# Replacements in an antibody against a DUF7210 protein

The target is a DUF7210 domain-containing protein from Gammaproteobacteria, and the binder is an antibody Fv, numbered sequentially along each chain.

Target: MSIPKKPVPATVEVTLLKEHTHNGQKLQKDAKIKVTASQRKFLIDREIIAANSPEPAKATTTKAKG

Starting design: VH: QVQLQESGPGLVKPSETLSLTCTVSGGSISNEDYGWGWIRQPPGKGLEWIGSIFVVGFISYNPSLKSRVTISVDTSKNQFSLKMNSMTAADTAVYYCARTELYKDKKKPGTSSDYLGYWGQGTLVTVSS VL: QSALTQPPSVSGAPGQRVAISCTGSSANIGAGALVHWYQQLPRTAPKLLIYGNTQRPSGVPDRFSGSQSGTSASLVITGLQPEDEADYFCQSQPKRTNDIVFGTGTKVTVL

Here is the predicted structure of the unmutated complex.
């Protein structure tokens, strides 16, 4: 019996409009980071990235043929 | 109504690690709209922000403390925690947990700020031999 | 990351008006960082009083008002009452960082 894997959330690269500290690491304007959809919303809400920043691909449920 | 309550030891020996927990009730710590912060106040002195954690995976620390501080969240217990290494007498303070909330000025795009909408009661931590 | 400067104390008689300044720099308040205010009654936790420079949360009397101009913000208490005797702290979040920065605090004494 194998242990179920949790899906890894999709990410997208976005560009910072201003300084943003993540896990104690300060990043500067124009730095590029990979973010999940929830992280993207957080950053847009604080105008740390542009509202039209790329969205991660939505996870699609591929029905297994069995 | 959301409520926050600090718990942990009131006495810590010099050079040891402080470990505090904040229990959140009346609301979910998993709500991505909010952040969860720690603030301290030495007796008779002002307030100092220690750091904040967001369940989406972002953590911010006060630069003057960041080398000694770890903030974490346990969503299954609706709790978040503070660890602070290498305690000294200067770290004697009342420690508060708080919920951060975002204000966005609709008239000025790019103008936003987190503020501390709800606070715990505070717990005194004394660093003494 | 400098603390915001506040006067250490102000005082007034009941019914009077007092004002508390909160002074930052061109890098925080002067760059448009918003200011929030907290009231700390004796032996209690701070409580949100004003947010976003001017906004009052529900339950805060309208005799408390906030404003911002230049590198400073101000909290004004009109109709001063004995229960207003407390410590008051301003707070900002500088626009270049995610840091939360408090003012030095002001004790309001009601004479």
């Amino acid at each position: 019996m194998s242990i179920p894997k949790k899906p890894v959330p999709a990410t997208v690269e976005v560009t910072l409009l201003k300084e943003h500290t993540h896990n104690g690491q300060k990043l500067q304007k124009d730095a590029k980071i990979k973010v999940t959809a929830s992280q993207r919303k957080f950053l847009i809400d604080r105008e740390i990235i542009a509202a039209n920043s790329p969205e991660p691909a939505k996870a699609t449920t591929t029905k297994a043929k069995g | 109504q959301v409520q926050l309550q600090e718990s942990g030891p009131g006495l810590v020996k010099p050079s040891e690690t402080l470990s505090l927990t904040c229990t959140v009730s009346g609301g979910s710590i998993s709500n991505e709209d909010y952040g969860w912060g720690w603030i301290r106040q030495p007796p008779g002195k002002g307030l100092e922000w220690i750091g904040s954690i967001f369940v989406v995976g972002f953590i911010s620390y006060n630069p003057s403390l960041k080398s000694r501080v770890t903030i974490s969240v346990d969503t299954s217990k609706n709790q978040f925690s503070l660890k602070m290494n290498s305690m000294t007498a200067a770290d004697t303070a009342v420690y508060y947990c708080a919920r951060t909330e975002l204000y966005k000025d609709k008239k000025k795009p790019g103008t936003s700020s987190d503020y501390l909408g709800y606070w715990g009661q505070g717990t005194l931590v004394t660093v003494s031999s | 990351q400098s603390a915001l400067t506040q006067p250490p104390s102000v005082s007034g008689a009941p019914g009077q008006r007092v004002a508390i300044s909160c002074t930052g720099s061109s890098a925080n308040i002067g760059a448009g960082a918003l200011v929030h205010w907290y009231q700390q009654l004796p032996r209690t936790a701070p409580k949100l009083l004003i947010y976003g420079n001017t906004q009052r949360p529900s339950g805060v009397p309208d005799r408390f008002s906030g404003s911002q101009s230049g590198t400073s913000a101000s909290l004004v208490i009109t109709g001063l009452q004995p229960e207003d005797e407390a410590d008051y702290f301003c707070q900002s979040q500088p626009k270049r960082t995610n840091d939360i920065v408090f003012g030095t605090g002001t004790k309001v004494t009601v004479l």

Heavy-chain Phe54, Val56 and Phe58 of CDR-H2 gather around target Phe42 on a helix, with Phe58 also reaching strand residues His20 and His22. In CDR-H3, Lys104 and Asp114 form salt bridges with target Asp45 and Arg46, while CDR-L3 meets Glu19 and His20.

All structures and binding effects here, however plausible, are computed and unmeasured. Each mutant is built on and compared with the reference, the best design so far.

## 1. Heavy-chain S112Y + D114F

In CDR-H3, Ser112 grazes target Arg46 and Asp114 pairs with its charge. Do these replacements compromise binding?

Result: Yes, predicted binding is severely compromised. No reliable pose emerges. Losing the salt bridge may contribute, but the two effects cannot be separated.

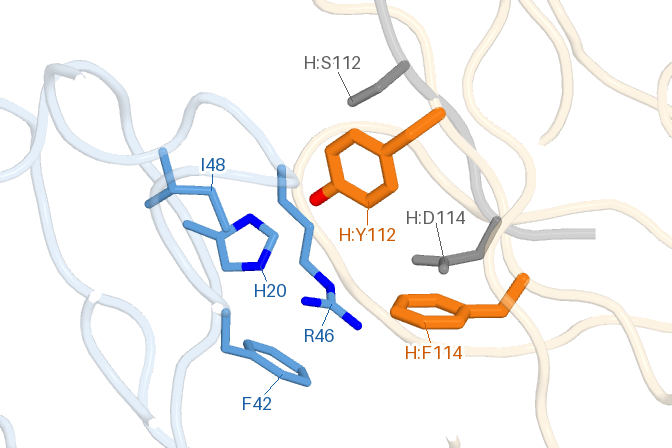
Heavy-chain S112Y + D114F near target Phe42 and Arg46, with old side chains gray, new ones orange and target residues blue. Each close-up shows one of several predicted models, with close polar atoms joined by dashes; the description keeps to bonds found in a majority of the models.

## 2. Heavy-chain S112N

Ser112 only brushes target Arg46. Were the binder to carry S112N alone, how would it fare?

Result: Likely on par with the reference, which stays. Asparagine hydrogen-bonds to the backbone of target Asp45, apparently with little net benefit.

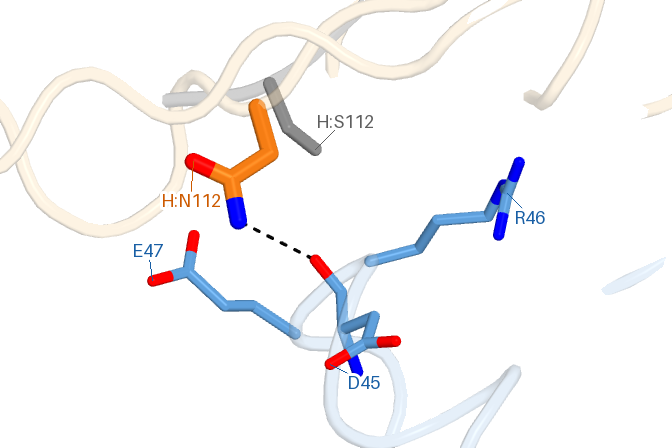
Heavy-chain S112N near target Asp45, Arg46 and Glu47.

## 3. Heavy-chain D114W

Does replacing Asp114, the partner of target Arg46, with tryptophan favour or disfavour binding?

Result: It strongly disfavours predicted binding. The model finds no convincing pose. Both aromatics tried here remove the negative charge and add bulk, and either change could explain the loss.

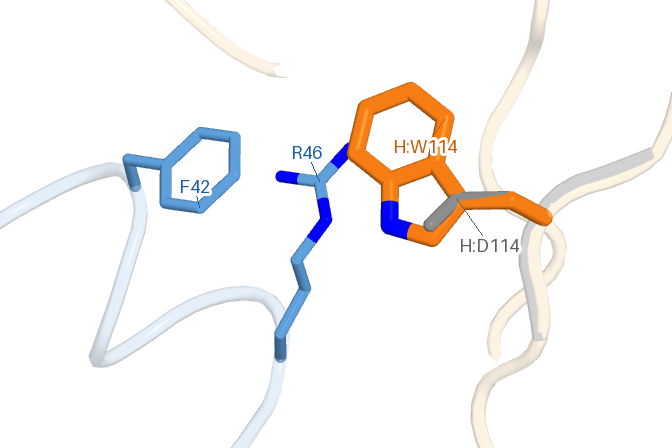
Heavy-chain D114W, laid onto the reference pose, near target Phe42 and Arg46.

## 4. Heavy-chain F58Y + S112N

Phe58 rests against target His20, His22, Gln39, Phe42 and Leu43, while Ser112 skims Arg46. What is the expected outcome?

Result: Probably improved binding, and this mutant becomes the reference. Tyr58 keeps the packing and hydrogen-bonds to His22, while Asn112 bonds to the Asp45 backbone. Heavy-chain Gly57 loses its bond to His22, and Lys104 nears the like-charged target Lys41. Since S112N alone is neutral, the tyrosine hydroxyl probably supplies the gain.

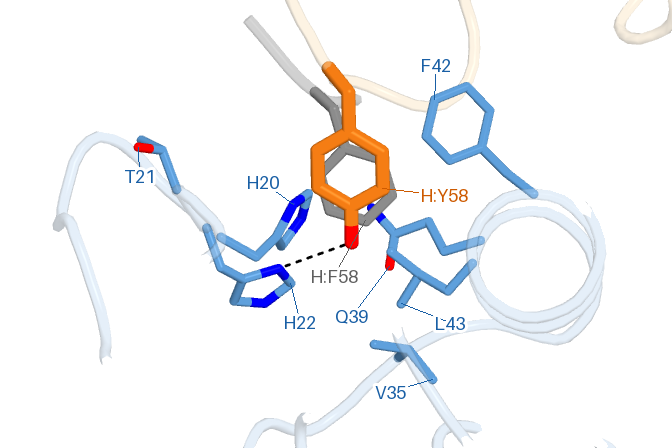
Heavy-chain F58Y among target His20, His22, Gln39, Phe42 and Leu43.

## 5. Heavy-chain L102S

Leu102 of CDR-H3 lies against target Asp45 and Arg46. Does serine here compromise binding?

Result: Yes, the predicted loss is large. Serine hardly reaches Arg46, and the Asn112 hydrogen bond disappears. Leucine probably covers the nonpolar stems of these charged residues and steadies the loop.

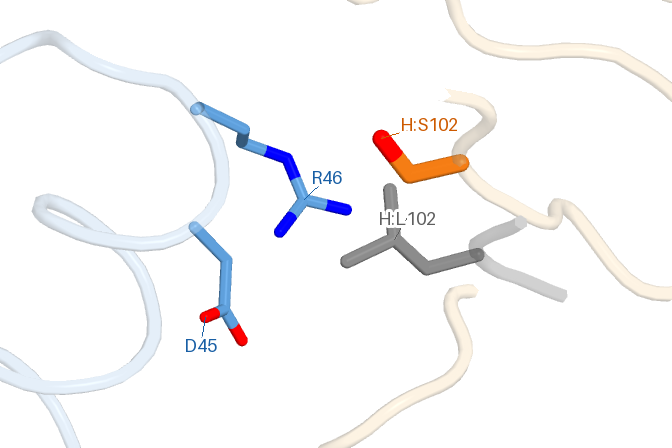
Heavy-chain L102S beside target Asp45 and Arg46.

## 6. Heavy-chain Y58R + L102I

Tyr58 sits between the target's histidines and Phe42, and Leu102 meets Asp45 and Arg46. How would a binder with both replacements fare?

Result: Likely far worse than the reference. Its placement is uncertain. A charge replacing the ring, or altered branching at 102, could spoil the packing.

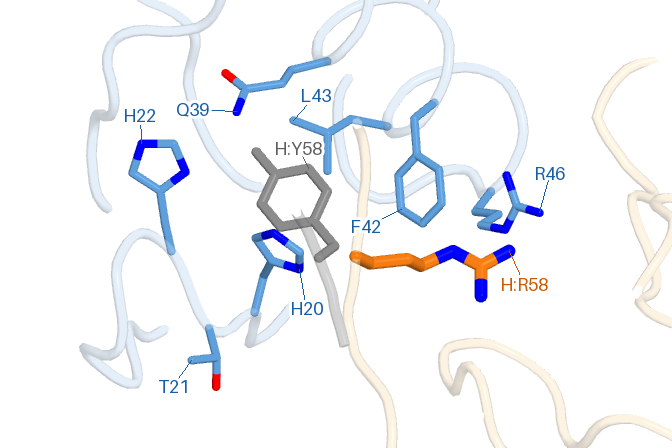
Heavy-chain Y58R, laid onto the reference pose, near target His20, His22 and Phe42.

## 7. Heavy-chain F54D + G110D

Phe54 contacts target Phe42 and Arg46, and the backbone of CDR-H3 Gly110 hydrogen-bonds to Glu47. Do two aspartates favour or disfavour binding?

Result: They heavily disfavour it in the prediction. No dependable pose is found. One charge may suit Phe42 poorly, and the other may repel Glu47.

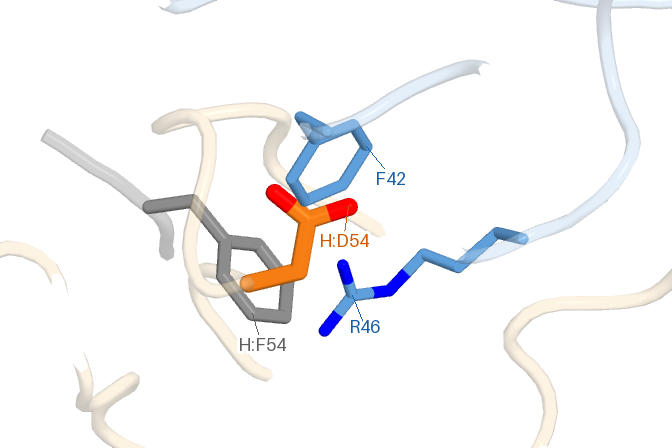
Heavy-chain F54D, laid onto the reference pose, near target Phe42 and Arg46.

## 8. Heavy-chain F54L + G110N

What is expected with uncharged replacements for Phe54, against target Phe42 and Arg46, and Gly110, bonded to Glu47?

Result: Probably greatly diminished binding. The pose is again unresolved, so charge alone cannot explain both mutants. The aromatic ring, glycine's backbone freedom, or both may matter.

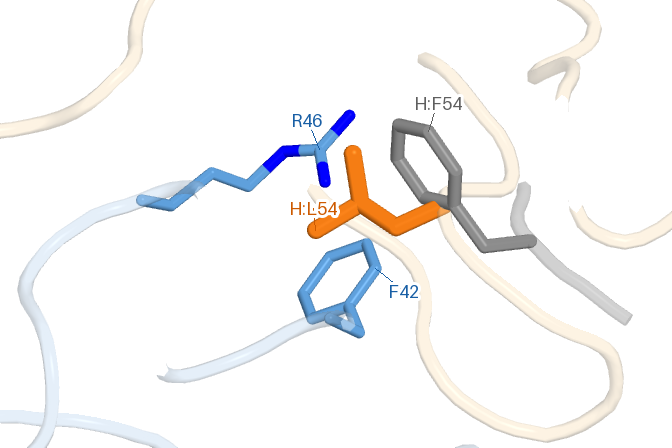
Heavy-chain F54L, laid onto the reference pose, near target Phe42 and Arg46.

## 9. Heavy-chain D105A

Asp105 of CDR-H3 has no lasting target contact. Does alanine compromise binding?

Result: No, predicted binding is intact, and the reference stays. Alanine makes no steady contact either, suggesting that this charge is dispensable.

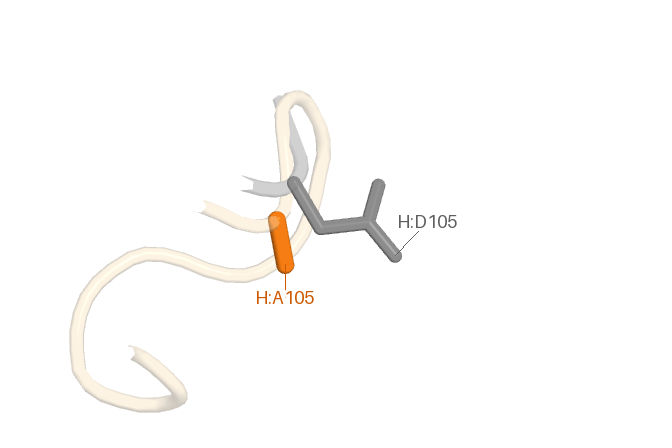
Heavy-chain D105A, with no target residue close enough to draw.

## 10. Light-chain P94D

Pro94 of CDR-L3 makes no steady contact with the target. How would the binder fare with aspartate?

Result: Likely better, and this mutant becomes the reference. Asp94 also stays clear, but neighbouring Lys95 gains a salt bridge to target Glu47. Removing proline's backbone constraint may let the loop reposition that lysine.

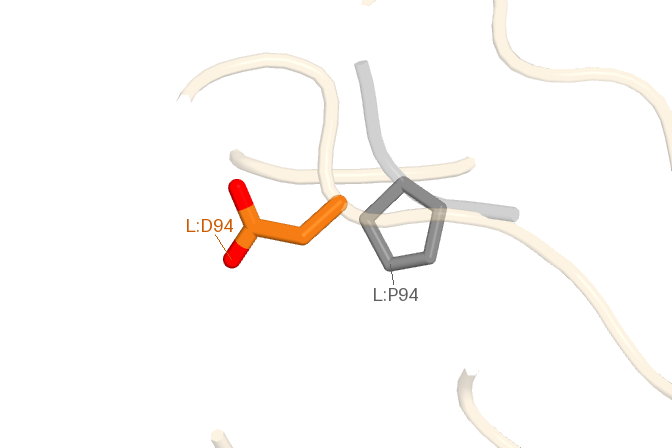
Light-chain P94D, with no target residue close enough to draw.

## 11. Light-chain Q93L

Gln93, also in CDR-L3, lacks a consistent target contact. Does leucine favour or disfavour binding?

Result: It is predicted to do neither, and is not kept. Leucine likewise finds no steady partner.

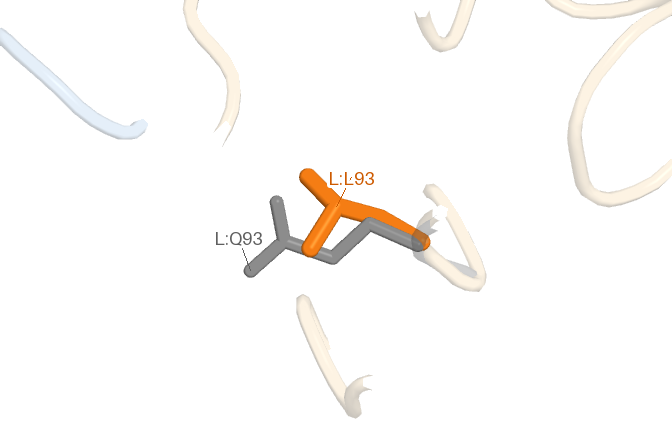
Light-chain Q93L, with no target residue close enough to draw.

## 12. Light-chain K95W

Lys95 pairs with target Glu47 and hydrogen-bonds through its backbone to Lys18. What is the expected outcome with tryptophan?

Result: Probably diminished binding. The backbone bond survives but the salt bridge is lost, suggesting that the positive charge matters.

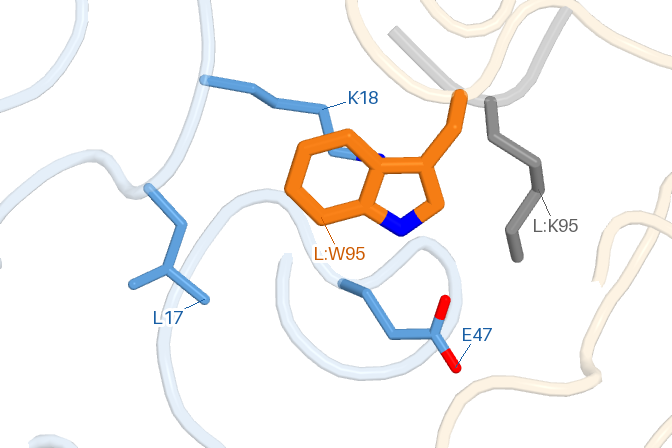
Light-chain K95W near target Lys18 and Glu47.

## 13. Light-chain K95Y + N98E

Lys95 engages target Lys18 and Glu47, and nearby Asn98 now hydrogen-bonds to Lys18. Do these replacements compromise binding?

Result: Yes, predicted binding falls. Tyr95 leans on Lys18 and Glu98 forms a salt bridge with it, but these apparently cannot offset the lost bonds, including that to Glu47.

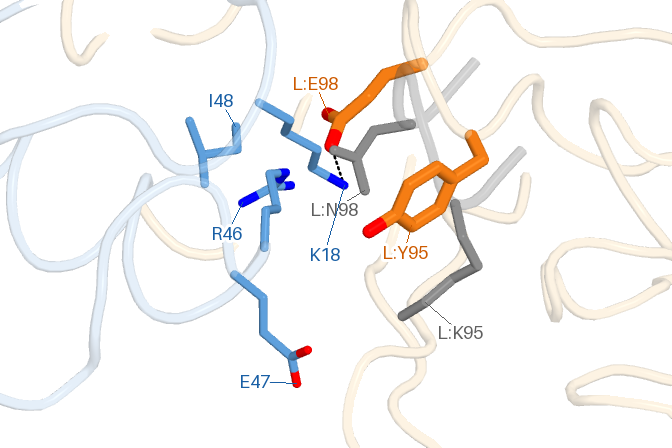
Light-chain K95Y + N98E near target Lys18 and Glu47.

## 14. Heavy-chain Y58W

Tyr58 hydrogen-bonds to target His22 and nestles against His20, Gln39, Phe42 and Leu43. How would tryptophan fare?

Result: Likely much worse than the reference. Trp58 bonds to His20 and reaches Ile33, and its neighbours gain backbone bonds, but it loses the His22 hydrogen bond and Gln39 contact. The larger ring probably fits less well despite the new contacts.

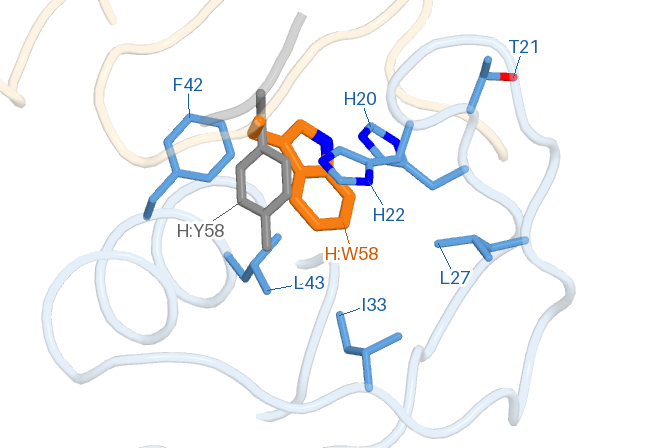
Heavy-chain Y58W near target His20, His22, Ile33 and Phe42.

## 15. Heavy-chain Y58H + light-chain R96S

Tyr58 spans the target's histidines and helix, while CDR-L3 Arg96 now only grazes Lys18 and Glu19. Does this pair favour or disfavour binding?

Result: It sharply disfavours predicted binding. His58 retains only His20 and Phe42, and Ser96 remains peripheral. The smaller ring may underfill the site, though neither replacement is tested alone.

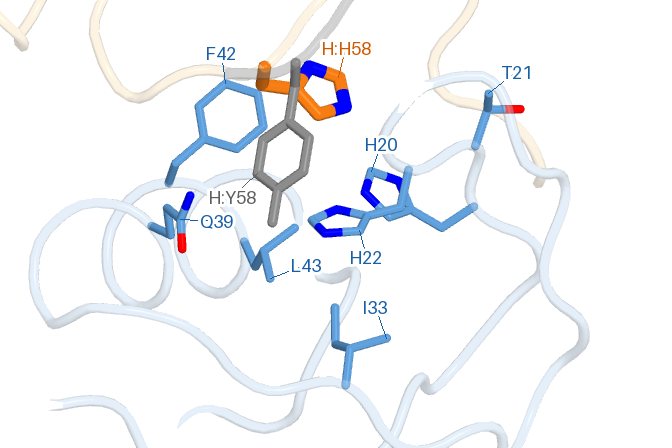
Heavy-chain Y58H near target His20, His22 and Phe42.

## 16. Heavy-chain F54A + light-chain K95S

Phe54 rests on target Phe42, and Lys95 holds Lys18 and Glu47. What is the expected outcome?

Result: Probably diminished binding. Ala54 still touches Phe42 and Ser95 keeps the backbone bond, but the Glu47 salt bridge goes, and heavy-chain Tyr58 loses His22 and Gln39. Either replacement could contribute.

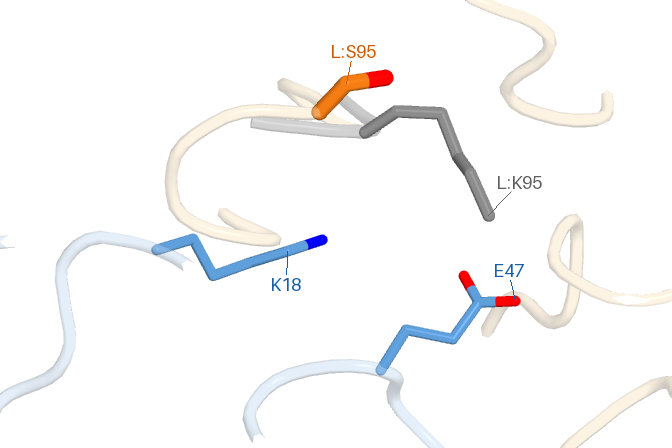
Light-chain K95S near target Lys18 and Glu47.

## 17. Heavy-chain N112S + light-chain T54S

Asn112 bonds to the target's Asp45 backbone, while CDR-L2 Thr54 has no steady contact. Do two serines compromise binding?

Result: No, predicted binding is about unchanged, and the reference stays. Ser112 makes the same bond and Ser54 stays clear, so either small polar residue seems adequate at 112.

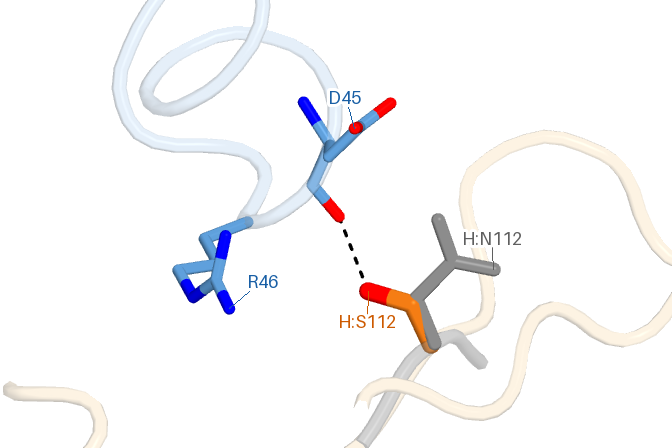
Heavy-chain N112S near target Asp45 and Arg46.

## The final design

The best design is mutant 10, carrying heavy-chain F58Y + S112N and light-chain P94D. It is predicted to bind far better than the start, with moderate confidence in the modelled interface.

Final design: VH: QVQLQESGPGLVKPSETLSLTCTVSGGSISNEDYGWGWIRQPPGKGLEWIGSIFVVGYISYNPSLKSRVTISVDTSKNQFSLKMNSMTAADTAVYYCARTELYKDKKKPGTNSDYLGYWGQGTLVTVSS VL: QSALTQPPSVSGAPGQRVAISCTGSSANIGAGALVHWYQQLPRTAPKLLIYGNTQRPSGVPDRFSGSQSGTSASLVITGLQPEDEADYFCQSQDKRTNDIVFGTGTKVTVL

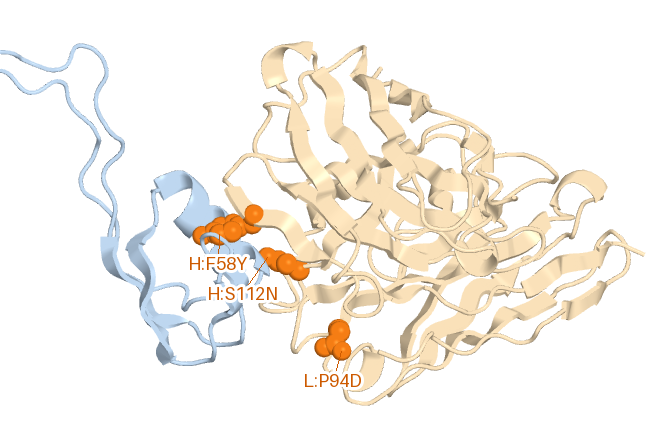
The final complex, with the target pale blue, the binder pale orange and side chains that differ from the start as orange spheres.

## What this target wants

The predictions favour tyrosine at heavy-chain 58, packed between target His20, His22 and Phe42 with a hydrogen bond to His22. Phenylalanine appears second best, and mutants with tryptophan, histidine or arginine there fare far worse. Along the helix, they favour heavy-chain Leu102 against Asp45, Asp114 opposite Arg46, and serine or asparagine at 112. Keeping heavy-chain Phe54 and Gly110 looks prudent, although neither is replaced alone.

In the light chain, they favour Lys95 reaching target Glu47, helped indirectly by aspartate in place of Pro94. They disfavour removing either the Glu47 or the Arg46 salt bridge, shrinking heavy-chain Leu102 to serine, and adding aromatic bulk at the expense of a well-matched polar contact.